Q: The target is the endoribonuclease L-PSP from Leptospirillum. What is the site like?

A: It is a helical surface with flanking loops, mixing charged and hydrophobic side chains. All structures and binding effects here are computed predictions rather than measurements.

Q: The target sequence is: MNSDHQGAGFPKPVGPYSIFREAEGWIFLSGQIGLDPSTGKIVEGGVEAETRRILSNMEGIFLQAGIGWENCLKMTIYLVDMQDFEKVNEVYGRTLREPFPARSTVGVSALPKGARIEMEAIARKPAP

The starting binder, a nanobody, is: EVQLVESGGGVVQPGGSLRLSCAASGFTFDEDTLYWYRQAAGIERELIAAIDEFGTPSYVDSVKGRFTISRDNSENTMYLQMNSLRAEDTGLYYCARRVYDPRSPSPGATFIWGQGTLVTVSS

Computed backbone of the complex, before any changes:
């Protein structure tokens, strides 16, 4: 089972959770922080680099689930420092295409591994 | 002007190999994710592989283990090594890159596409 993650383009789970779960066409992604899939460490370069890493990891997860950004319906962004909102939004807008998911952005006191940002998503496959 | 040009397509037998190339002009590969799509007759284009700015590849299940995406930013070129080809791999293969133009009336990124290169796996 762990061997199936090799070459996946996103980090392995480091605890008791799934990278994503699918039921009846709904896909729920676990929260992603800016981990380099090969090292399991948060990338250097601050919130902008972490955001790029997260969005890349999420795209890899979507690809494994057989979907793309156009299938993402809801995005939730967690920030330790809300002053980073504009920087995050610039990276986000350079990455995503219309149609955009509905989005919430909220401040939190801390994130795992000292991350500055975490994102989670809900997506839906089109009907067969 | 920004352009992507695919090459390397051809006719191969099942189990054969091909290496596709995607060369860029008018820009340099840097902080972008690069994509390979394919389109079989009568089907919409499907994303099959991506490689991000960090060099991390991602694949759909149907090509995982058989195809390898890579990039050489110094040559402004992306590659798709296709091994163990099957009849269902037949199609037109496109490379793509995200582009963001702040002058565009549409928010968000769009894609630039190449013209496609044809791969035929004849049984």
């Amino acid at each position: 089972m762990n061997s199936d993650h090799q070459g996946a383009g996103f980090p392995k789970p480091v605890g008791p959770y799934s990278i994503f779960r699918e039921a009846e066409g709904w896909i729920f992604l676990s929260g992603q922080i800016g981990l380099d899939p090969s090292t399991g460490k948060i990338v250097e370069g601050g919130v902008e680099a972490e955001t790029r890493r997260i969005l890349s990891n999420m795209e890899g997860i979507f690809l494994q689930a057989g979907i793309g950004w156009e299938n993402c319906l809801k995005m939730t962004i967690y920030l330790v420092d809300m002053q980073d909102f504009e920087k995050v939004n610039e990276v986000y807008g350079r990455t995503l295409r219309e149609p955009f998911p509905a989005r919430s952005t909220v401040g939190v006191s801390a994130l795992p591994k000292g991350a500055r940002i975490e994102m989670e998503a809900i997506a839906r496959k089109p009907a067969p | 002007e920004v352009q992507l040009v695919e090459s390397g397509g051809g006719v191969v037998q099942p189990g054969g190999s091909l290496r596709l190339s995607c060369a860029a002009s008018g820009f340099t590969f840097d902080e972008d994710t690069l994509y390979w799509y394919r389109q079989a007759a009568g089907i919409e284009r499907e994303l099959i592989a991506a490689i991000d700015e960090f060099g991390t590849p991602s694949y759909v299940d149907s090509v995982k283990g058989r195809f390898t995406i890579s990039r050489d930013n110094s040559e402004n070129t992306m590659y798709l090594q296709m091994n163990s080809l099957r009849a269902e791999d037949t199609g037109l293969y496109y490379c793509a890159r995200r582009v963001y133009d702040p002058r565009s009336p549409s928010p968000g990124a769009t894609f630039i596409w190449g013209q496609g290169t044809l791969v035929t796996v004849s049984s």

With each chain numbered sequentially rather than by an antibody scheme, what do the binder edits F54D in CDR2 and R98K in CDR3 do?

A: They are predicted to be very harmful. Binder Phe54 lay against target Arg52 and Arg53, while binder Arg98 formed a salt bridge with target Glu59. The variant has no reliable placement, so blaming the lost aromatic packing is only an inference.

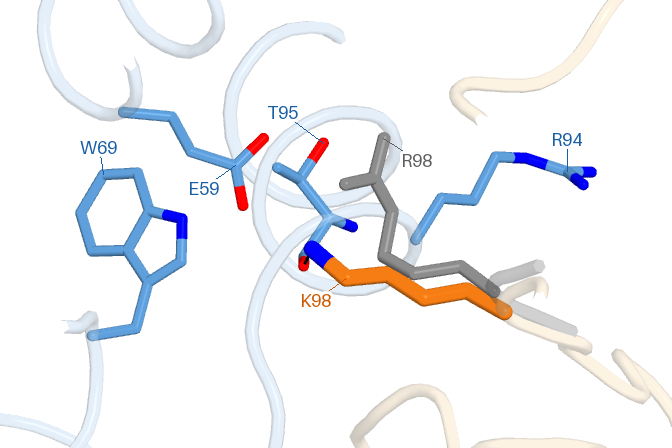
R98K near target Glu59 and Thr95, with the old side chain gray, the new one orange and target residues blue. Here and below, any dashes link polar atoms that lie close in one sampled model; the text goes by what most predictions agree on, which may be fewer bonds.

Q: What about D52R in CDR2 with G108A in CDR3?

A: This pair is also predicted to be very harmful. Binder Asp52 paired with target Arg53, and binder Gly108 grazed target Leu96. The new contacts are uncertain, but an arginine facing another arginine may be repelled.

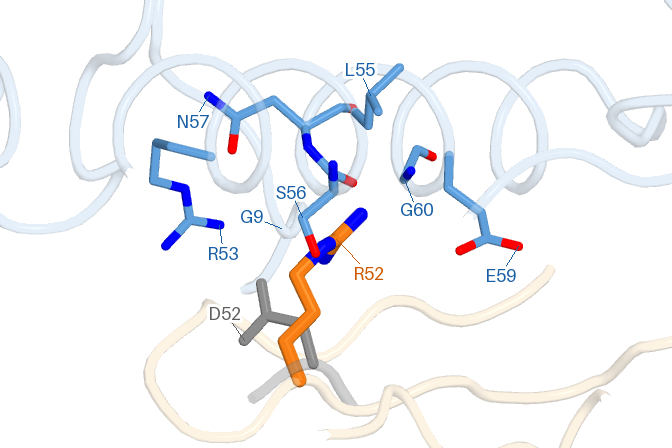
D52R laid onto the earlier design's pose, near target Arg53 and Ser56.

Q: And D52N, E53D and S58Y, all in CDR2?

A: The prediction is harmful, with no dependable pose. Binder Asp52 and Glu53 formed salt bridges with target Arg53 and Arg52, respectively. Neutralizing one acid and shortening the other may disrupt these, while tyrosine could crowd target Leu63.

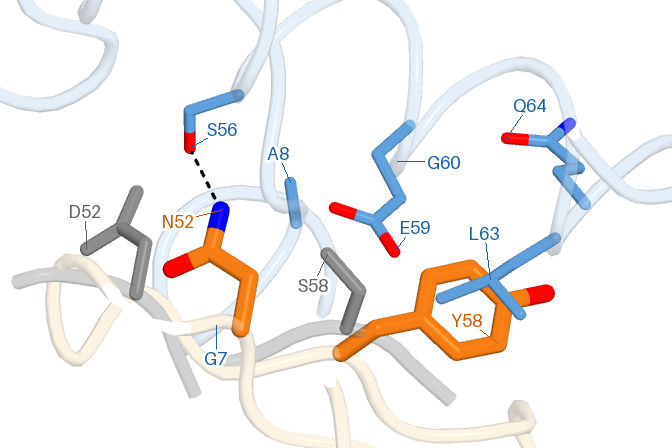
S58Y and D52N near target Ala8, Ser56 and Leu63.

Q: How do A50M and F54L in CDR2 fare?

A: They are predicted to be helpful, and become the baseline. Binder Ala50 scarcely reached target Leu63, whereas the longer methionine rests against it and target Glu59, plausibly filling a gap. Binder Leu54 keeps contact with target Arg53 and trades target Arg52 for Asp36. Neither edit is tested alone.

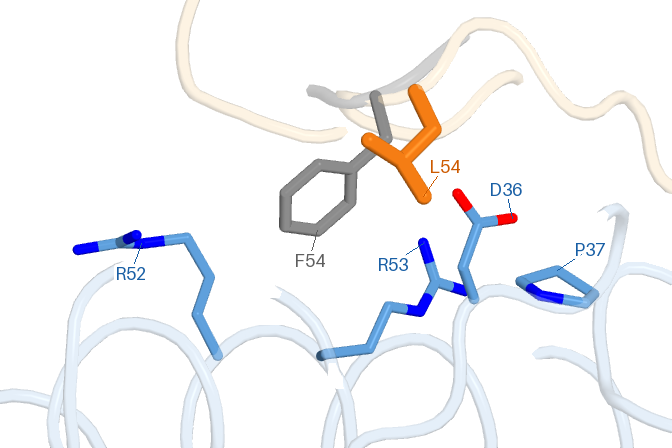
F54L near target Asp36, Arg52 and Arg53.

Q: What follows from D52S and L54H in CDR2?

A: A very harmful change is predicted. Binder Ser52 cannot keep the salt bridge to target Arg53, and binder His54 only brushes that arginine, where leucine packed against it and target Asp36. Both losses may matter.

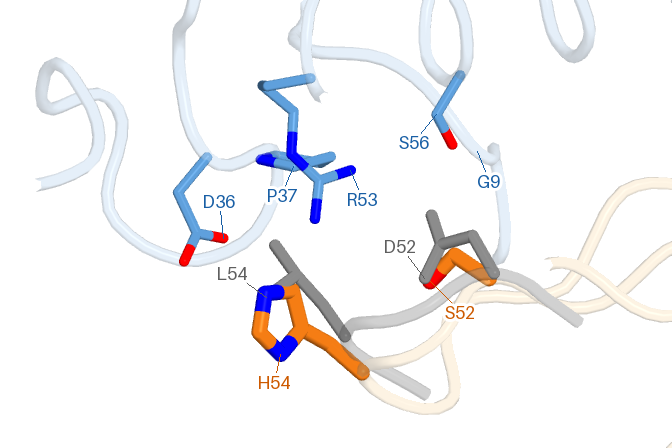
L54H and D52S near target Asp36, Arg53 and Ser56.

Q: What about T33S in CDR1, with G108A and A109Q in CDR3?

A: This trial is predicted to be very harmful. Binder Thr33 and Gly108 made only light contact, but binder Ala109 hydrogen-bonded backbone to backbone with target Gly93 and Leu96. Larger side chains might prevent that close approach, though the variant's placement is uncertain.

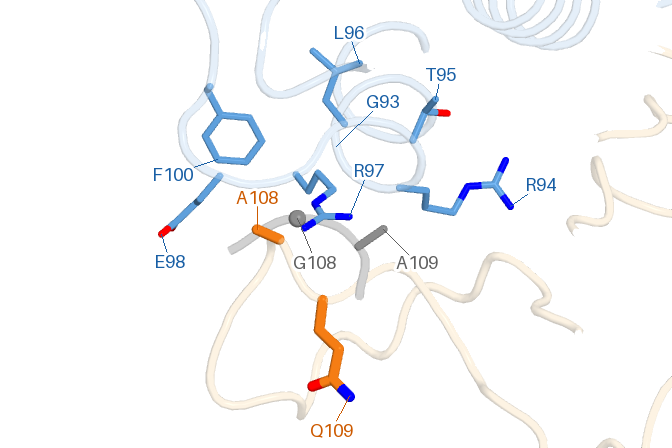
A109Q and G108A near target Gly93, Leu96 and Phe100.

Q: And E31Q with Y35I in CDR1?

A: They come out as very harmful in the prediction, leaving no trustworthy pose. Binder Glu31 had no steady contact, but binder Tyr35 leaned on target Glu59 and hydrogen-bonded to it. Isoleucine lacks that reach and hydroxyl, making it the likelier cause.

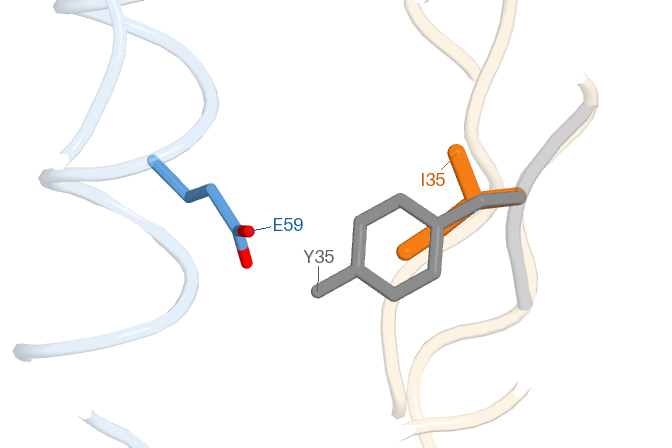
Y35I laid onto the earlier design's pose, beside target Glu59.

Q: What do S58A in CDR2 and S106F in CDR3 do?

A: They are predicted to be harmless, leaving things about level, and are not kept. Binder Ala58 loses serine's hydrogen bond to the target Gly9 backbone, while binder Tyr59 gains packing against target Gly7. Binder position 106 merely skims target Glu98 either way.

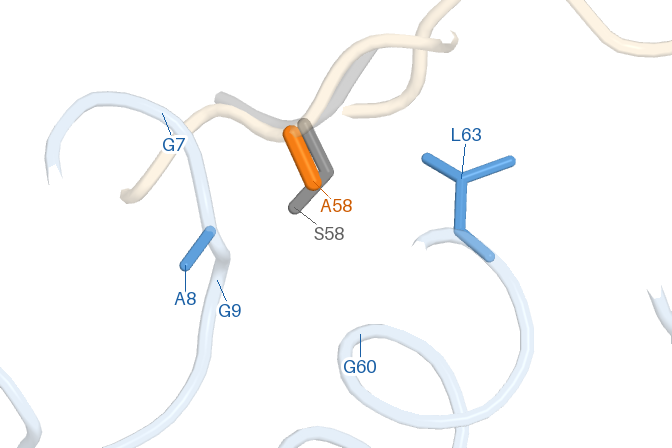
S58A near target Gly7, Ala8 and Gly9.

Q: And S58A with E31D in CDR1 and F111L in CDR3?

A: This combination is predicted to be helpful and becomes the baseline. The serine's bond goes again, but binder Tyr59 gains both packing and a backbone hydrogen bond with target Gly7. Binder Leu111 meets target Arg97 as phenylalanine did, and binder position 31 still lacks a steady partner. No single edit can take the credit.

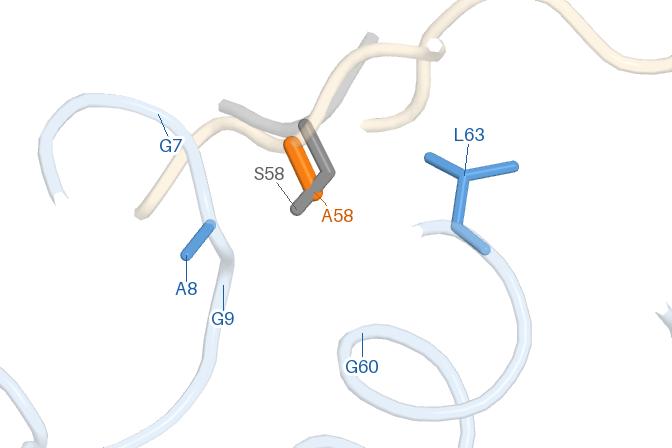
S58A near target Gly7, Gly9 and Leu63.

Q: How about M50A in CDR2, with R103E and T110P in CDR3?

A: Together they are predicted to be very harmful, and the pose is unresolved. Alanine presumably gives up methionine's packing against target Glu59 and Leu63. Binder Arg103 and Thr110 had little contact, but a charge reversal or a proline could alter their loop.

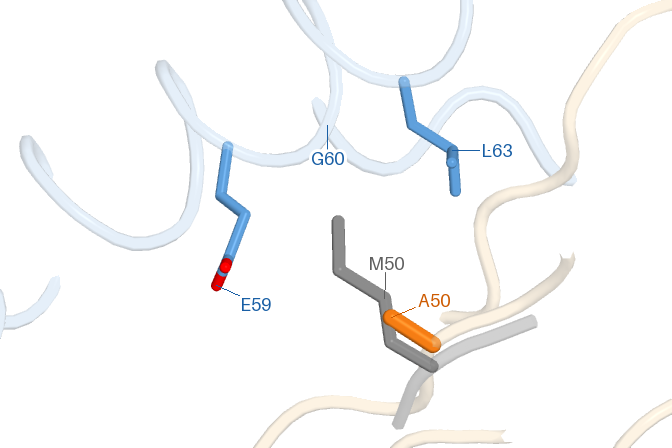
M50A near target Glu59, Gly60 and Leu63.

Q: What about L54H in CDR2 with G108L in CDR3?

A: Again the prediction is very harmful, without a credible placement. Histidine may forfeit leucine's packing against target Asp36 and Arg53, as before. Binder Gly108 lay close to target Gly93, Leu96 and Phe100, where leucine may not fit.

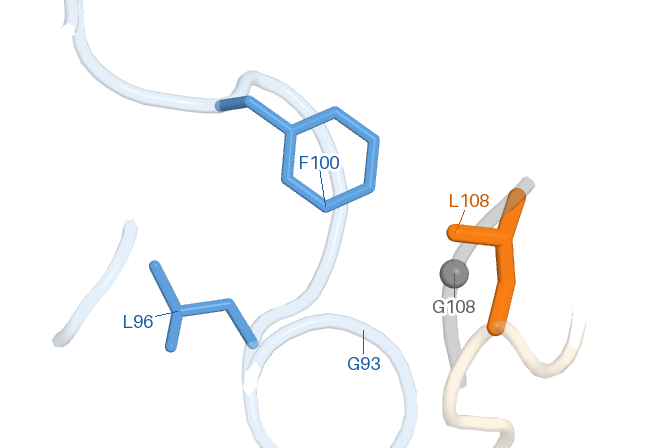
G108L near target Gly93, Leu96 and Phe100.

Q: And E53Q and P57S in CDR2, with R98K in CDR3?

A: These are predicted to be very harmful. In the baseline, binder Glu53 pairs with target Arg53 and hydrogen-bonds to target Ser56; neutral glutamine holds neither. Binder Ser57 keeps the backbone bond to target Gly9, and binder Lys98 the salt bridge to target Glu59, so suspicion falls on the lost acid.

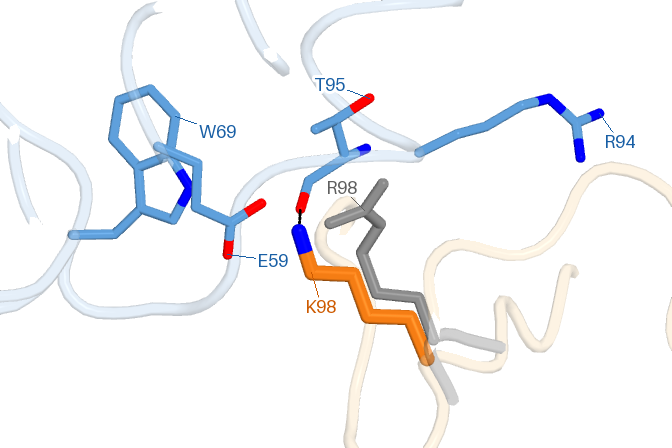
R98K near target Glu59, Trp69 and Thr95.

Q: What if R98K comes with M50K and P57N in CDR2?

A: That is predicted to be harmful. Binder Lys50 gains polar bonds to target Ser56 and Glu59 but loses methionine's contact with target Leu63, as does binder Val60. Binder positions 57 and 98 keep their partners. The added bonds apparently fail to replace hydrophobic packing.

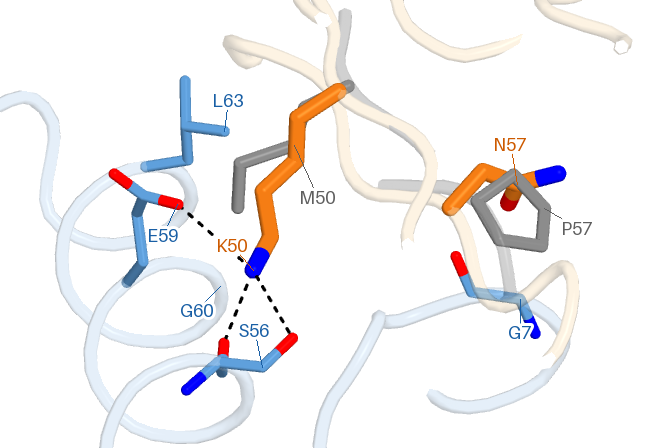
M50K and P57N near target Gly7, Ser56, Glu59 and Leu63.

Q: How do T56I in CDR2 and P107L in CDR3 fare?

A: They are predicted to be helpful and join the baseline. Binder Ile56 sits against target Pro37, as threonine did, while binder Leu107 touches target Phe100 less than proline did. A more hydrophobic neighbor may suit the target proline, but the contacts do not explain the gain.

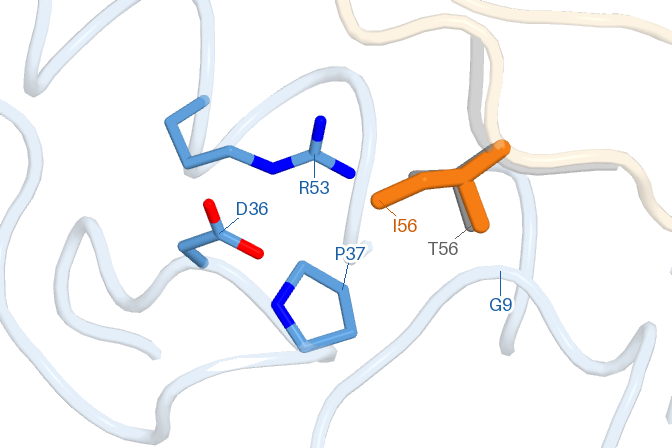
T56I near target Gly9, Pro37 and Arg53.

Q: What about P57I in CDR2, with R98Q and Y100G in CDR3?

A: The predicted effect is very harmful. Binder Gln98 hydrogen-bonds to target Thr95 and Arg97 but loses the salt bridge to target Glu59. Binder Gly100 gives up tyrosine's packing against target Gly93 and Arg94. A backbone bond from binder Ile57 to target Gly9 seems insufficient compensation.

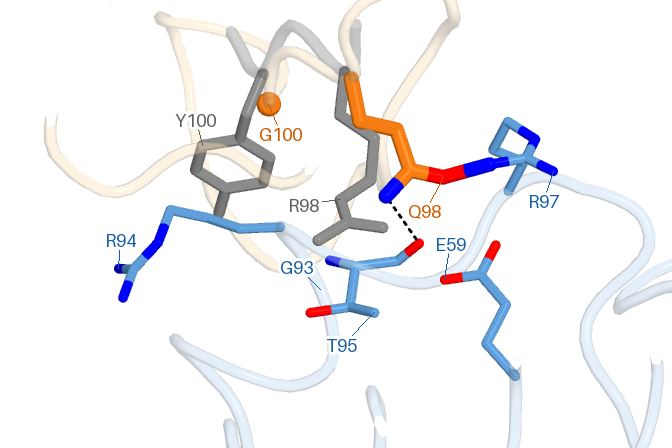
R98Q and Y100G near target Glu59, Gly93 and Arg94.

Q: And M50I with L54Y in CDR2?

A: They are predicted to be harmful. Binder Ile50 retains methionine's partners, while binder Tyr54 keeps target Arg53 but loses target Asp36. The ring may fit less well than leucine, though either edit could be responsible.

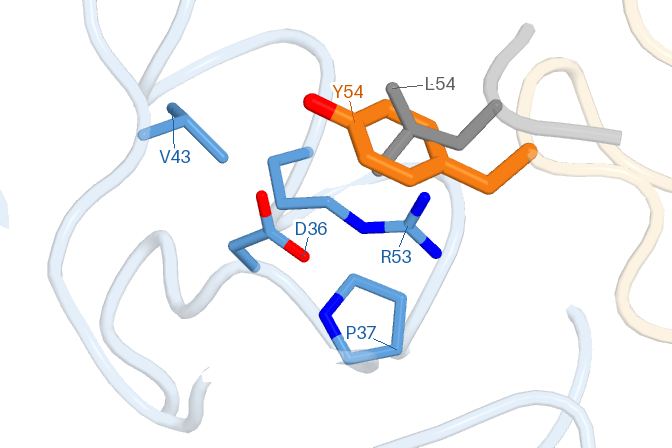
L54Y near target Asp36, Pro37 and Arg53.

Q: Which design is best overall?

A: The one carrying E31D, A50M, F54L, T56I, S58A, P107L and F111L. It is predicted to be far better than the start, with a confidently modelled interface.

Its sequence is: EVQLVESGGGVVQPGGSLRLSCAASGFTFDDDTLYWYRQAAGIERELIAMIDELGIPAYVDSVKGRFTISRDNSENTMYLQMNSLRAEDTGLYYCARRVYDPRSPSLGATLIWGQGTLVTVSS

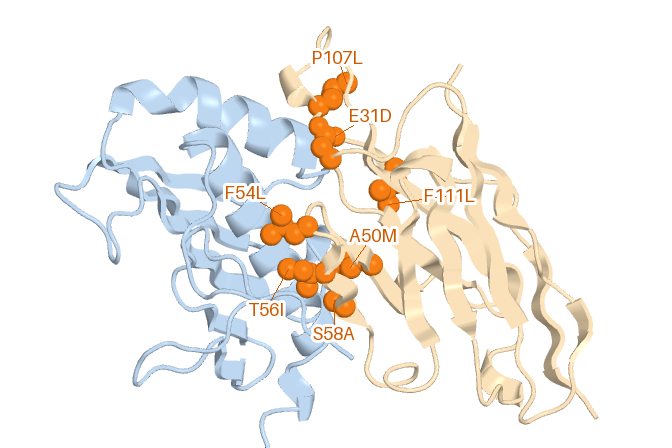
The final complex, with the target pale blue, the binder pale orange and side chains that differ from the start as orange spheres.

Q: What does this target want from a binder?

A: The predictions favor complementary charges: acids at binder positions 52 and 53 facing target Arg53, and binder Arg98, alongside the hydroxyl of binder Tyr35, facing target Glu59.

Around these, they favor nonpolar packing. Binder Leu47, Met50 and Val60 cover target Leu63; binder Leu54 and Ile56 meet target Asp36 and Pro37; and binder Tyr100 and Leu111 lie against target Arg94 and Arg97. Backbone bonds join binder Tyr59 to target Gly7, and binder Ala109 to target Gly93 and Leu96.

In the binder, they argue against removing those charges or the tyrosines at 35 and 100, putting polar side chains at 50 or 54, and enlarging 108 or 109. Because the edits came in groups, each single-position preference remains an inference.